# Nanobody mutations at a helix and strand surface of a bacterial protein

The binder covers a surface where a helix of the target lies beside its C-terminal strands, forming a hydrophobic patch bordered by charged side chains. The target is a bacterial protein kinase domain-containing protein, possibly represented here by one domain, and the binder is a 122-residue nanobody.

Target sequence: MVHDGQLLAVFNSAHRVMKAENILKKNGITILLIPAPRALSTDCGLAIRFNGDLLDTVLQELTSENLLPAIIYRKISDSNYEPIWKP

Starting nanobody: EVQLVESGGGLVQPGGSLRLSCAASGFVFQFYVMSWVRQAPGKGLEWIGEIDVDGSTKYNPSLKSLVTISRDNSKNTLYLQMNSLRAEDTATYYCTAKLYLLVPRPDDERYWGQGTTVTVSS

In silico complex, binder last:
Amino acid sequence: MVHDGQLLAVFNSAHRVMKAENILKKNGITILLIPAPRALSTDCGLAIRFNGDLLDTVLQELTSENLLPAIIYRKISDSNYEPIWKP
Amino acid sequence: EVQLVESGGGLVQPGGSLRLSCAASGFVFQFYVMSWVRQAPGKGLEWIGEIDVDGSTKYNPSLKSLVTISRDNSKNTLYLQMNSLRAEDTATYYCTAKLYLLVPRPDDERYWGQGTTVTVSS
């Protein structure tokens, strides 16, 4: 379940999303690996969900590991996601 | 923690030039839109200009001929070059940073430095 205002990081491969999840969890950052919502086009069907206030922290950690997502969306309402960031 | 530290301010004579620096840390500098804002004594904030993630710049039209903004992503540093300085350019100059977002919102977080003071006086 994705709540309004939460962010979804979408990756181009399952390998990358799993490494990103591991890195973020290892560093104590609150995230959840979820099936990507059907409304979003994804290559691997997985996304990392996290709260909006963690955006800077997530980007900083993933940059240091060269594991940046392909795109980050913000949940606006029900099925509405807006793209807010990409490399 | 996010830090923006301006430097290079001081006393300069009218007609002179000055380059200000803003050292950034605590965020991925290359993903941020960087800007300069100044505040003359007893006045409100005046936007000087900004430099986007791709290096493109926008300037306050009234200052465009006097200022140049640049960035060096390898040094996490923002610069402001000011030429032909006048007494009215006396102000505290602030560096700001905002994460580049595809869909920006008014309440998106902006970071501010503590400022560096420029005094233009004979």

Numbering is sequential along each chain and follows no antibody scheme. CDR1 lies mainly against the target helix at D56, Q60 and T63, while CDR3 reaches from target L55 and L59 to target strand residues R74 and E82 to W85. All structures, and all gains, losses and neutral effects, are computational estimates rather than measurements. Each candidate is made from and compared with the parent sequence, the best design up to that point.

## Y32F, L101I and L102M

Binder Y32 in CDR1 hydrogen-bonds to target D56. In CDR3, L101 rests on target I84, and L102 lies along target P83 to W85, making a backbone hydrogen bond with I84. Introduced together, Y32F, L101I and L102M give a lower predicted affinity. No reliable complex is modelled. Loss of the hydroxyl or altered strand packing could be responsible.

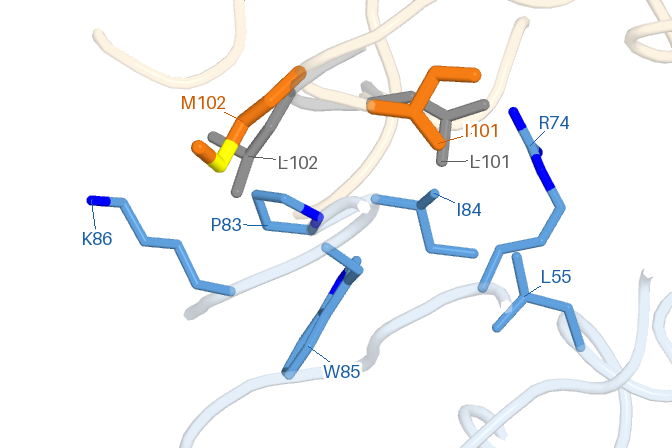
L102M and L101I near target P83, I84 and W85, with old side chains gray, new ones orange and target residues blue. In every panel, a dashed line is a polar contact in that particular model; the text goes by what most predictions agree on, which may be fewer bonds.

## Y32I, L99F and V103R

These mutations replace the tyrosine bonded to target D56, the CDR3 leucine on target L55 and L59, and the CDR3 valine on target E82. The candidate is predicted to be a weaker binder. Its placement is uncertain, and a lost hydrogen bond cannot be separated from added bulk or charge as the cause.

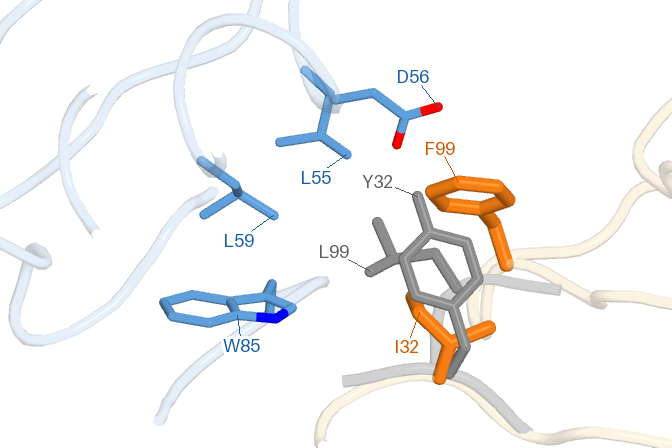
L99F and Y32I, overlaid on the parent's pose, near target L55, D56, L59 and W85.

## G26T, L99R and D108Y

Binder G26 in CDR1 grazes target Q60, L99 contacts target L55 and L59, and D108 in CDR3 forms a salt bridge with target R74. G26T, L99R and D108Y together appear detrimental to modelled binding. The new contacts are unresolved. Placing a charge against leucines and removing the salt bridge are both plausible costs.

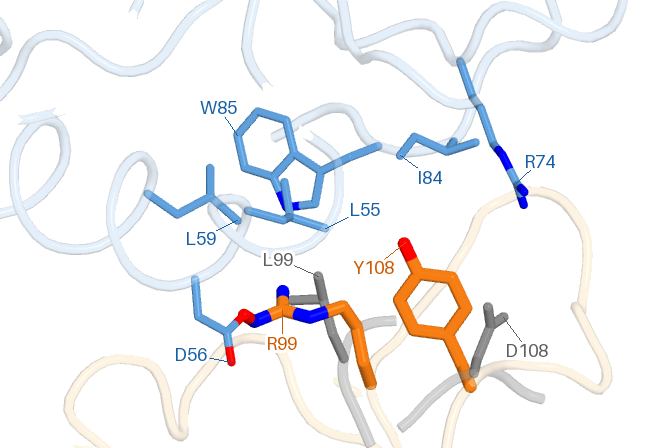
L99R and D108Y near target L55, L59 and R74.

## V28H

Binder V28 in CDR1 sits against Q60 and T63 of the target helix. V28H gives a reduced computed affinity. No dependable pose emerges, but the imidazole may be too large for a site that accommodates valine.

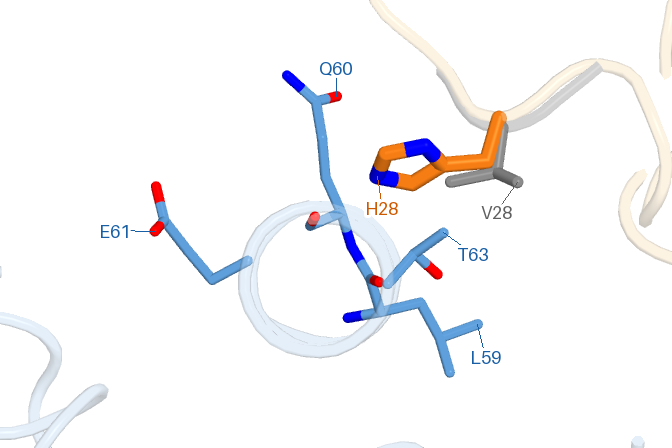
V28H, overlaid on the parent's pose, near target Q60 and T63.

## Y32N

Y32N replaces the tyrosine bonded to target D56 with a short amide. This variant is expected to bind more weakly than the parent sequence. Its geometry is uncertain; asparagine can donate a hydrogen bond but may not reach the carboxylate.

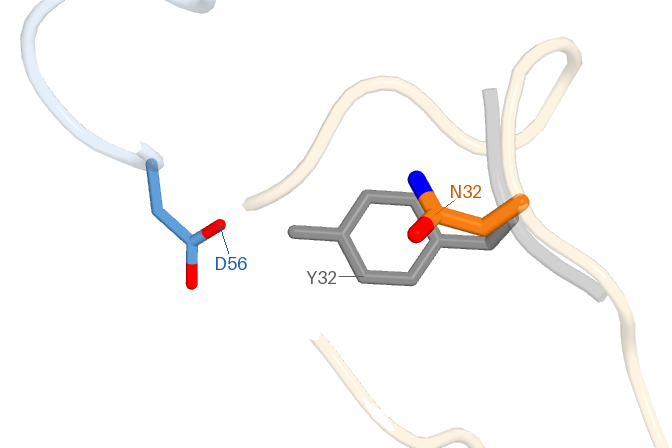
Y32N, overlaid on the parent's pose, beside target D56.

## V103Y

Binder V103 rests against E82 on the target strand. V103Y appears unfavorable for predicted binding. The candidate cannot be placed with confidence, possibly because a large ring fits poorly beside the strand.

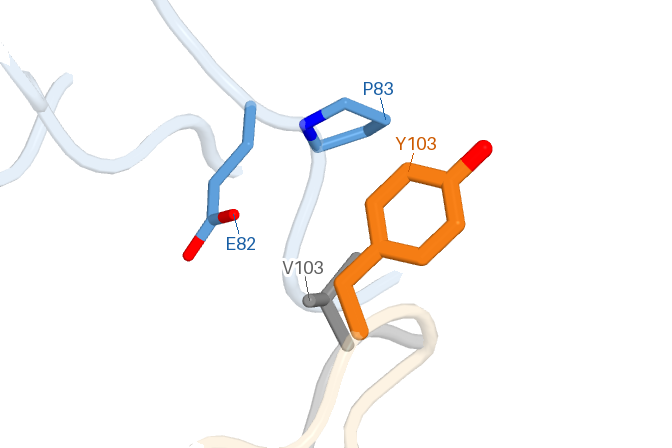
V103Y beside target E82 and P83.

## Y32H

Y32H exchanges the phenol bonded to target D56 for an imidazole. Introduced into the binder, it gives a greatly improved predicted affinity and is carried forward. H32 keeps the hydrogen bond, and binder Y111, already bonded to target D56, now also packs against it. The smaller ring may let both residues settle more closely around the aspartate.

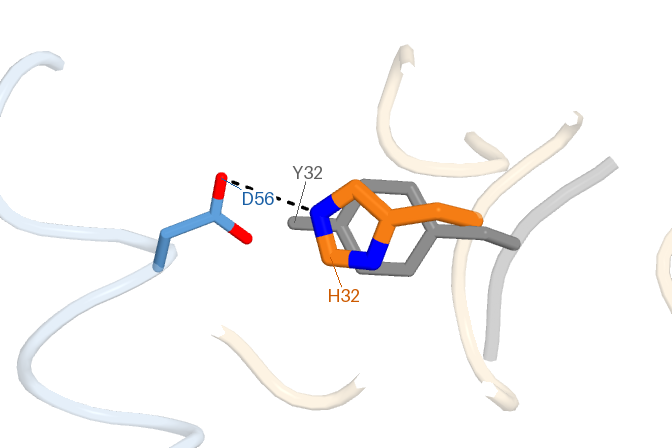
Y32H beside target D56.

## F27R, L101E and D108S

Binder F27 in CDR1 lightly contacts target D56 and Q60, L101 lies on target I84, and D108 pairs with target R74. With F27R, L101E and D108S, the candidate is a much weaker binder in the prediction. No trustworthy pose is obtained. Replacing two hydrophobic side chains with charges and losing the salt bridge may each contribute.

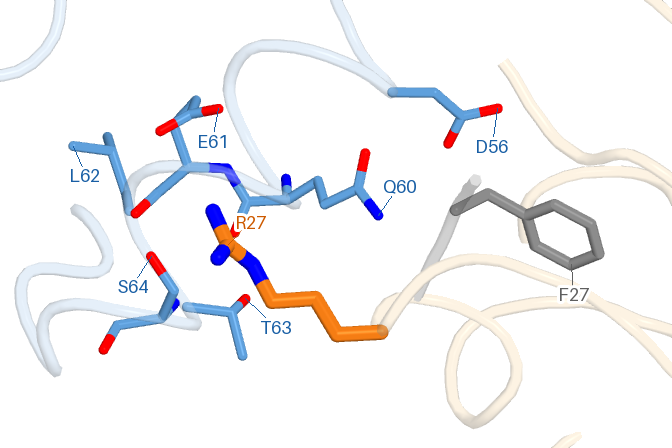
F27R, overlaid on the parent's pose, near target D56 and Q60 to S64.

## F27Q

Binder F27, with its marginal contacts to target D56 and Q60, is here changed alone. F27Q appears strongly detrimental to computed binding. Q27 contacts target S64 and hydrogen-bonds to its backbone, while binder V28 trades target T63 for L59. This suggests a shift of CDR1 on the helix that costs more than the new bond provides.

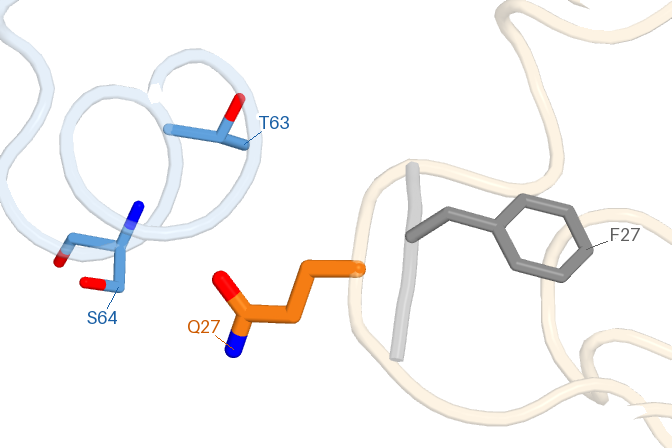
F27Q near target T63 and S64, with the parent binder overlaid on the new pose.

## Y100L

Binder Y100 in CDR3 only brushes target W85. Y100L leaves predicted affinity essentially conserved and is not retained. L100 is equally peripheral, which may explain the tolerance. Added packing of binder F27 on target D56 and binder L99 on target W85 brings no evident benefit.

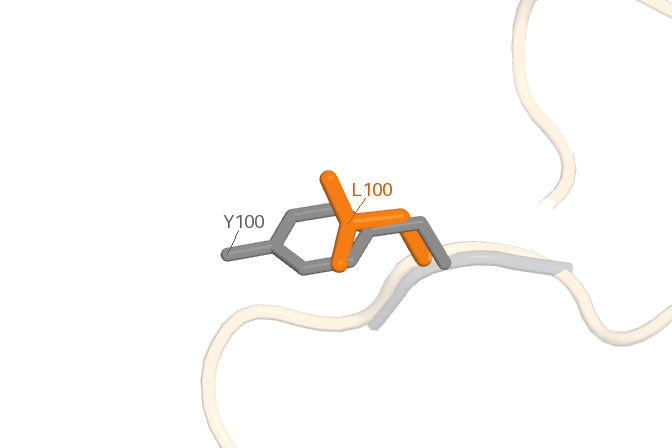
Y100L, with no target residue close enough to be drawn.

## F31V

Binder F31 in CDR1 lies against target L68 and W85. The F31V variant is modelled as a far weaker binder. Its contacts cannot be assigned, but valine is probably too short to span these two hydrophobic residues.

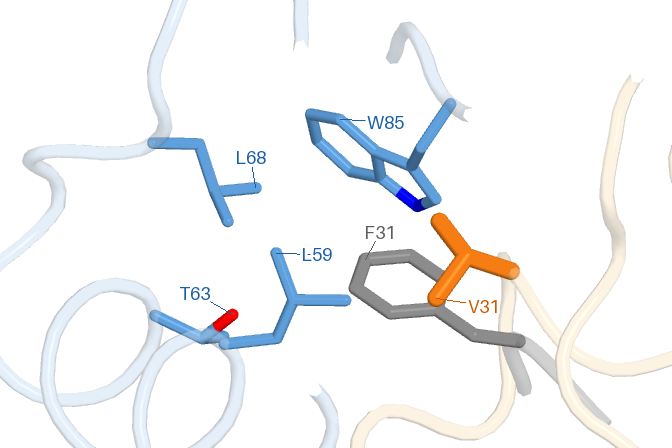
F31V near target L59, T63, L68 and W85.

## E109K

Binder E109 in CDR3 lies near target D56 in the starting design but has no persistent contact in the current parent sequence. E109K appears beneficial to predicted binding and is carried forward. K109 also lacks a stable partner, so direct contacts do not explain the gain. Longer-range attraction to acidic target residues is one possibility.

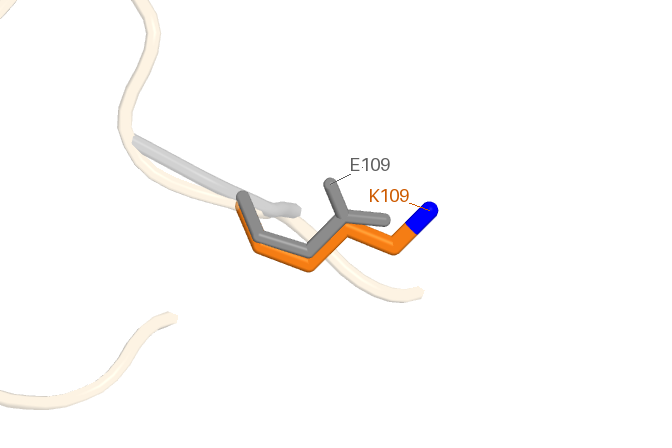
E109K, with no target residue close enough to be drawn.

## K109M

K109M removes the charge of this non-contacting binder lysine while keeping a long side chain. It gives a lower computed affinity. M109 makes no lasting contact either, consistent with charge mattering more than length here.

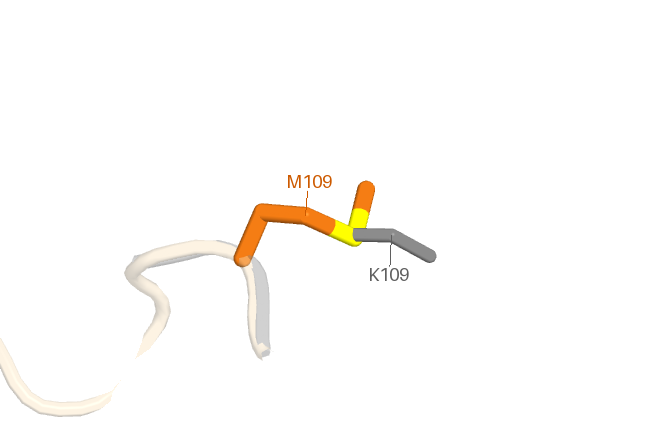
K109M, with no target residue close enough to be drawn.

## L99H, Y100W and R105H

Binder L99 contacts target L55 and L59, and Y100 skims target I84 and W85. R105, also in CDR3, forms a salt bridge with target E82 while lying against the like-charged target R74. The candidate with L99H, Y100W and R105H is predicted to bind far more weakly. Its pose is unresolved. A polar ring on the leucines or the loss of the salt bridge could account for this, although no mutation is isolated.

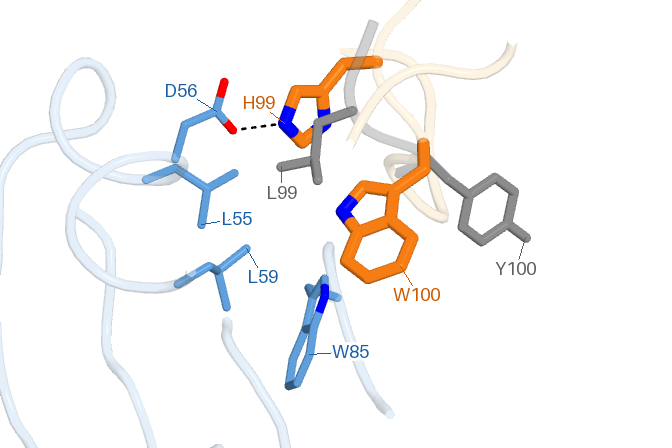
L99H and Y100W near target L55, D56, L59 and W85.

## V28Y

V28Y puts a phenol where the binder's valine meets target Q60 and T63. It appears highly detrimental to modelled binding. No reliable arrangement is found, and together with V28H the result suggests little room for a ring against the helix.

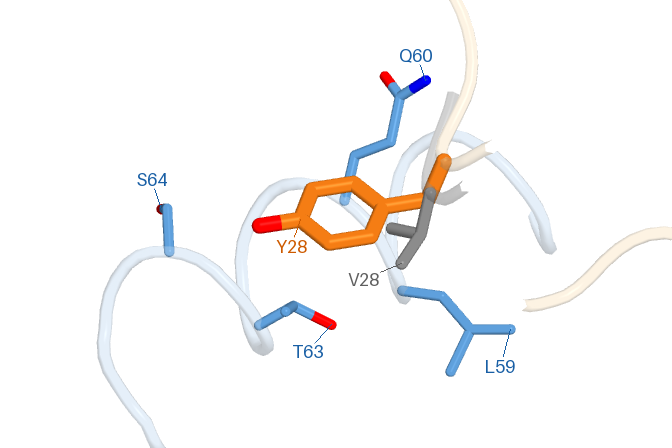
V28Y near target L59, Q60, T63 and S64.

## H32N

Binder H32 hydrogen-bonds to target D56. Introduced into the parent sequence, H32N gives a severely compromised predicted affinity. The complex is again poorly defined. Asparagine fares worse than both tyrosine and histidine, implying that the site favors a donor carried on a ring.

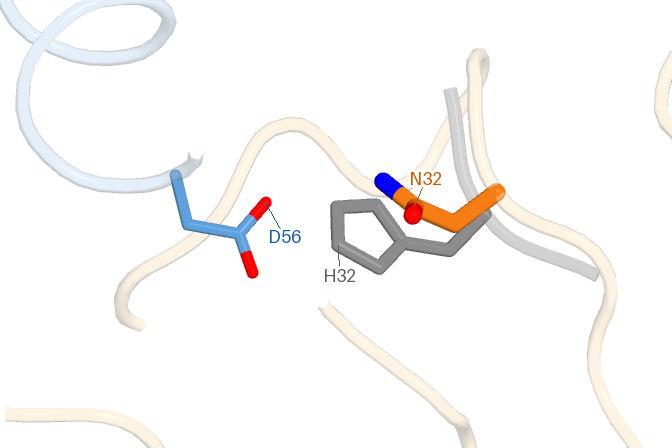
H32N, overlaid on the parent's pose, beside target D56.

## Y100F

Binder Y100 makes glancing contact with target I84 and W85. The Y100F variant is predicted to be about as effective a binder as the parent sequence, which stays unchanged. F100 keeps the same faint contacts, so the hydroxyl seems dispensable.

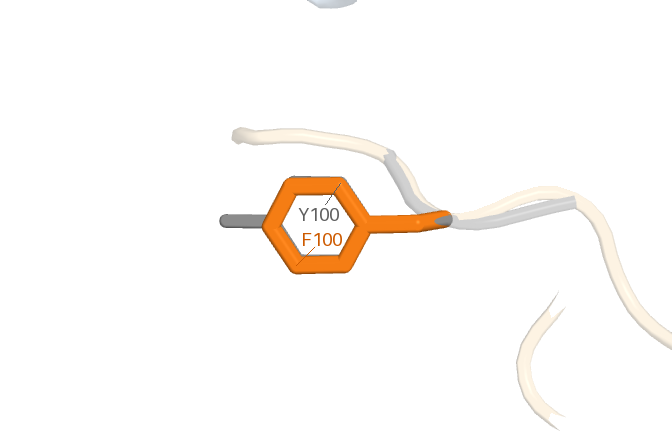
Y100F, with no target residue close enough to be drawn.

## V33I, K98R and V103N

Binder V33 in CDR1 and K98 in CDR3 have no consistent target contacts, whereas V103 rests on target E82. V33I, K98R and V103N together appear beneficial to computed binding, and all are retained. N103 keeps the E82 contact and adds a hydrogen bond to the backbone of target P83, while I33 and R98 still lack stable partners. The new bond is a plausible explanation, but indirect effects of the other mutations cannot be excluded.

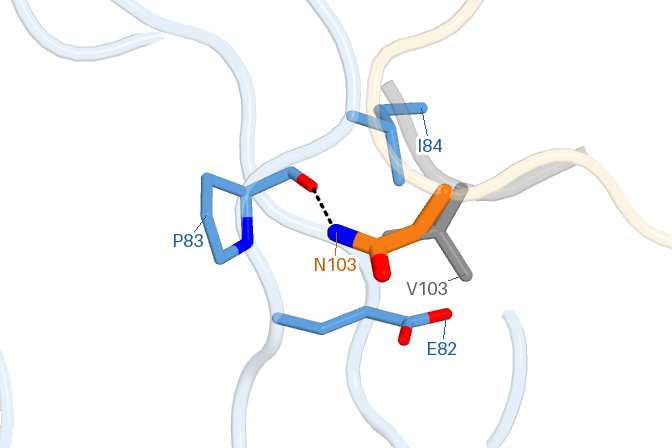
V103N beside target E82, P83 and I84.

## The design with Y32H, V33I, K98R, V103N and E109K

The best design overall carries these five mutations. Its interface is modelled with confidence, and its predicted binding is far better than that of the starting nanobody.

Final sequence: EVQLVESGGGLVQPGGSLRLSCAASGFVFQFHIMSWVRQAPGKGLEWIGEIDVDGSTKYNPSLKSLVTISRDNSKNTLYLQMNSLRAEDTATYYCTARLYLLNPRPDDKRYWGQGTTVTVSS

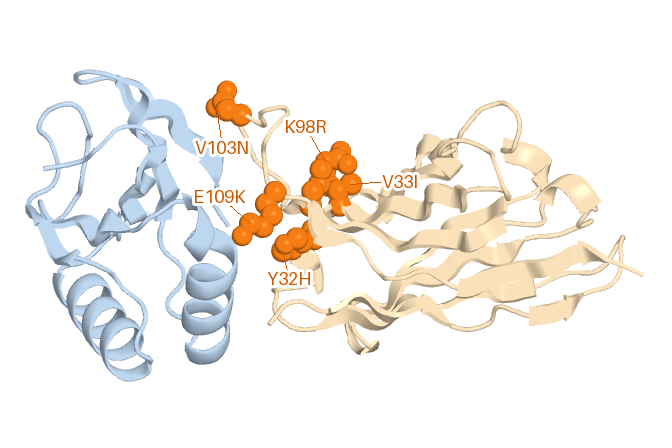
The whole final complex, with the target pale blue, the binder pale orange and side chains that differ from the start as orange spheres.

## What the target favors in a binder

On the helix side, the predictions favor histidine at binder position 32, which shares target D56 with binder Y111. They also favor a compact valine at 28 against target Q60 and T63, phenylalanine at 31 against target L68 and W85, and phenylalanine over glutamine at 27.

In CDR3, the preferred design keeps leucines at 99, 101 and 102 on the hydrophobic patch, the backbone bond to target I84, and salt bridges from R105 to target E82 and from D108 to target R74. Asparagine at 103 adds a bond to the target backbone. Support for these choices comes from modelled contacts and combined mutations, so their individual importance is uncertain. Lysine is favored at binder position 109 despite having no stable contact, and position 100 accepts tyrosine, leucine or phenylalanine.

The predictions argue against rings at binder position 28, tyrosine at 103, and shortening to valine at 31 or asparagine at 32. More tentatively, they disfavor polar or charged replacements for binder L99 and L101.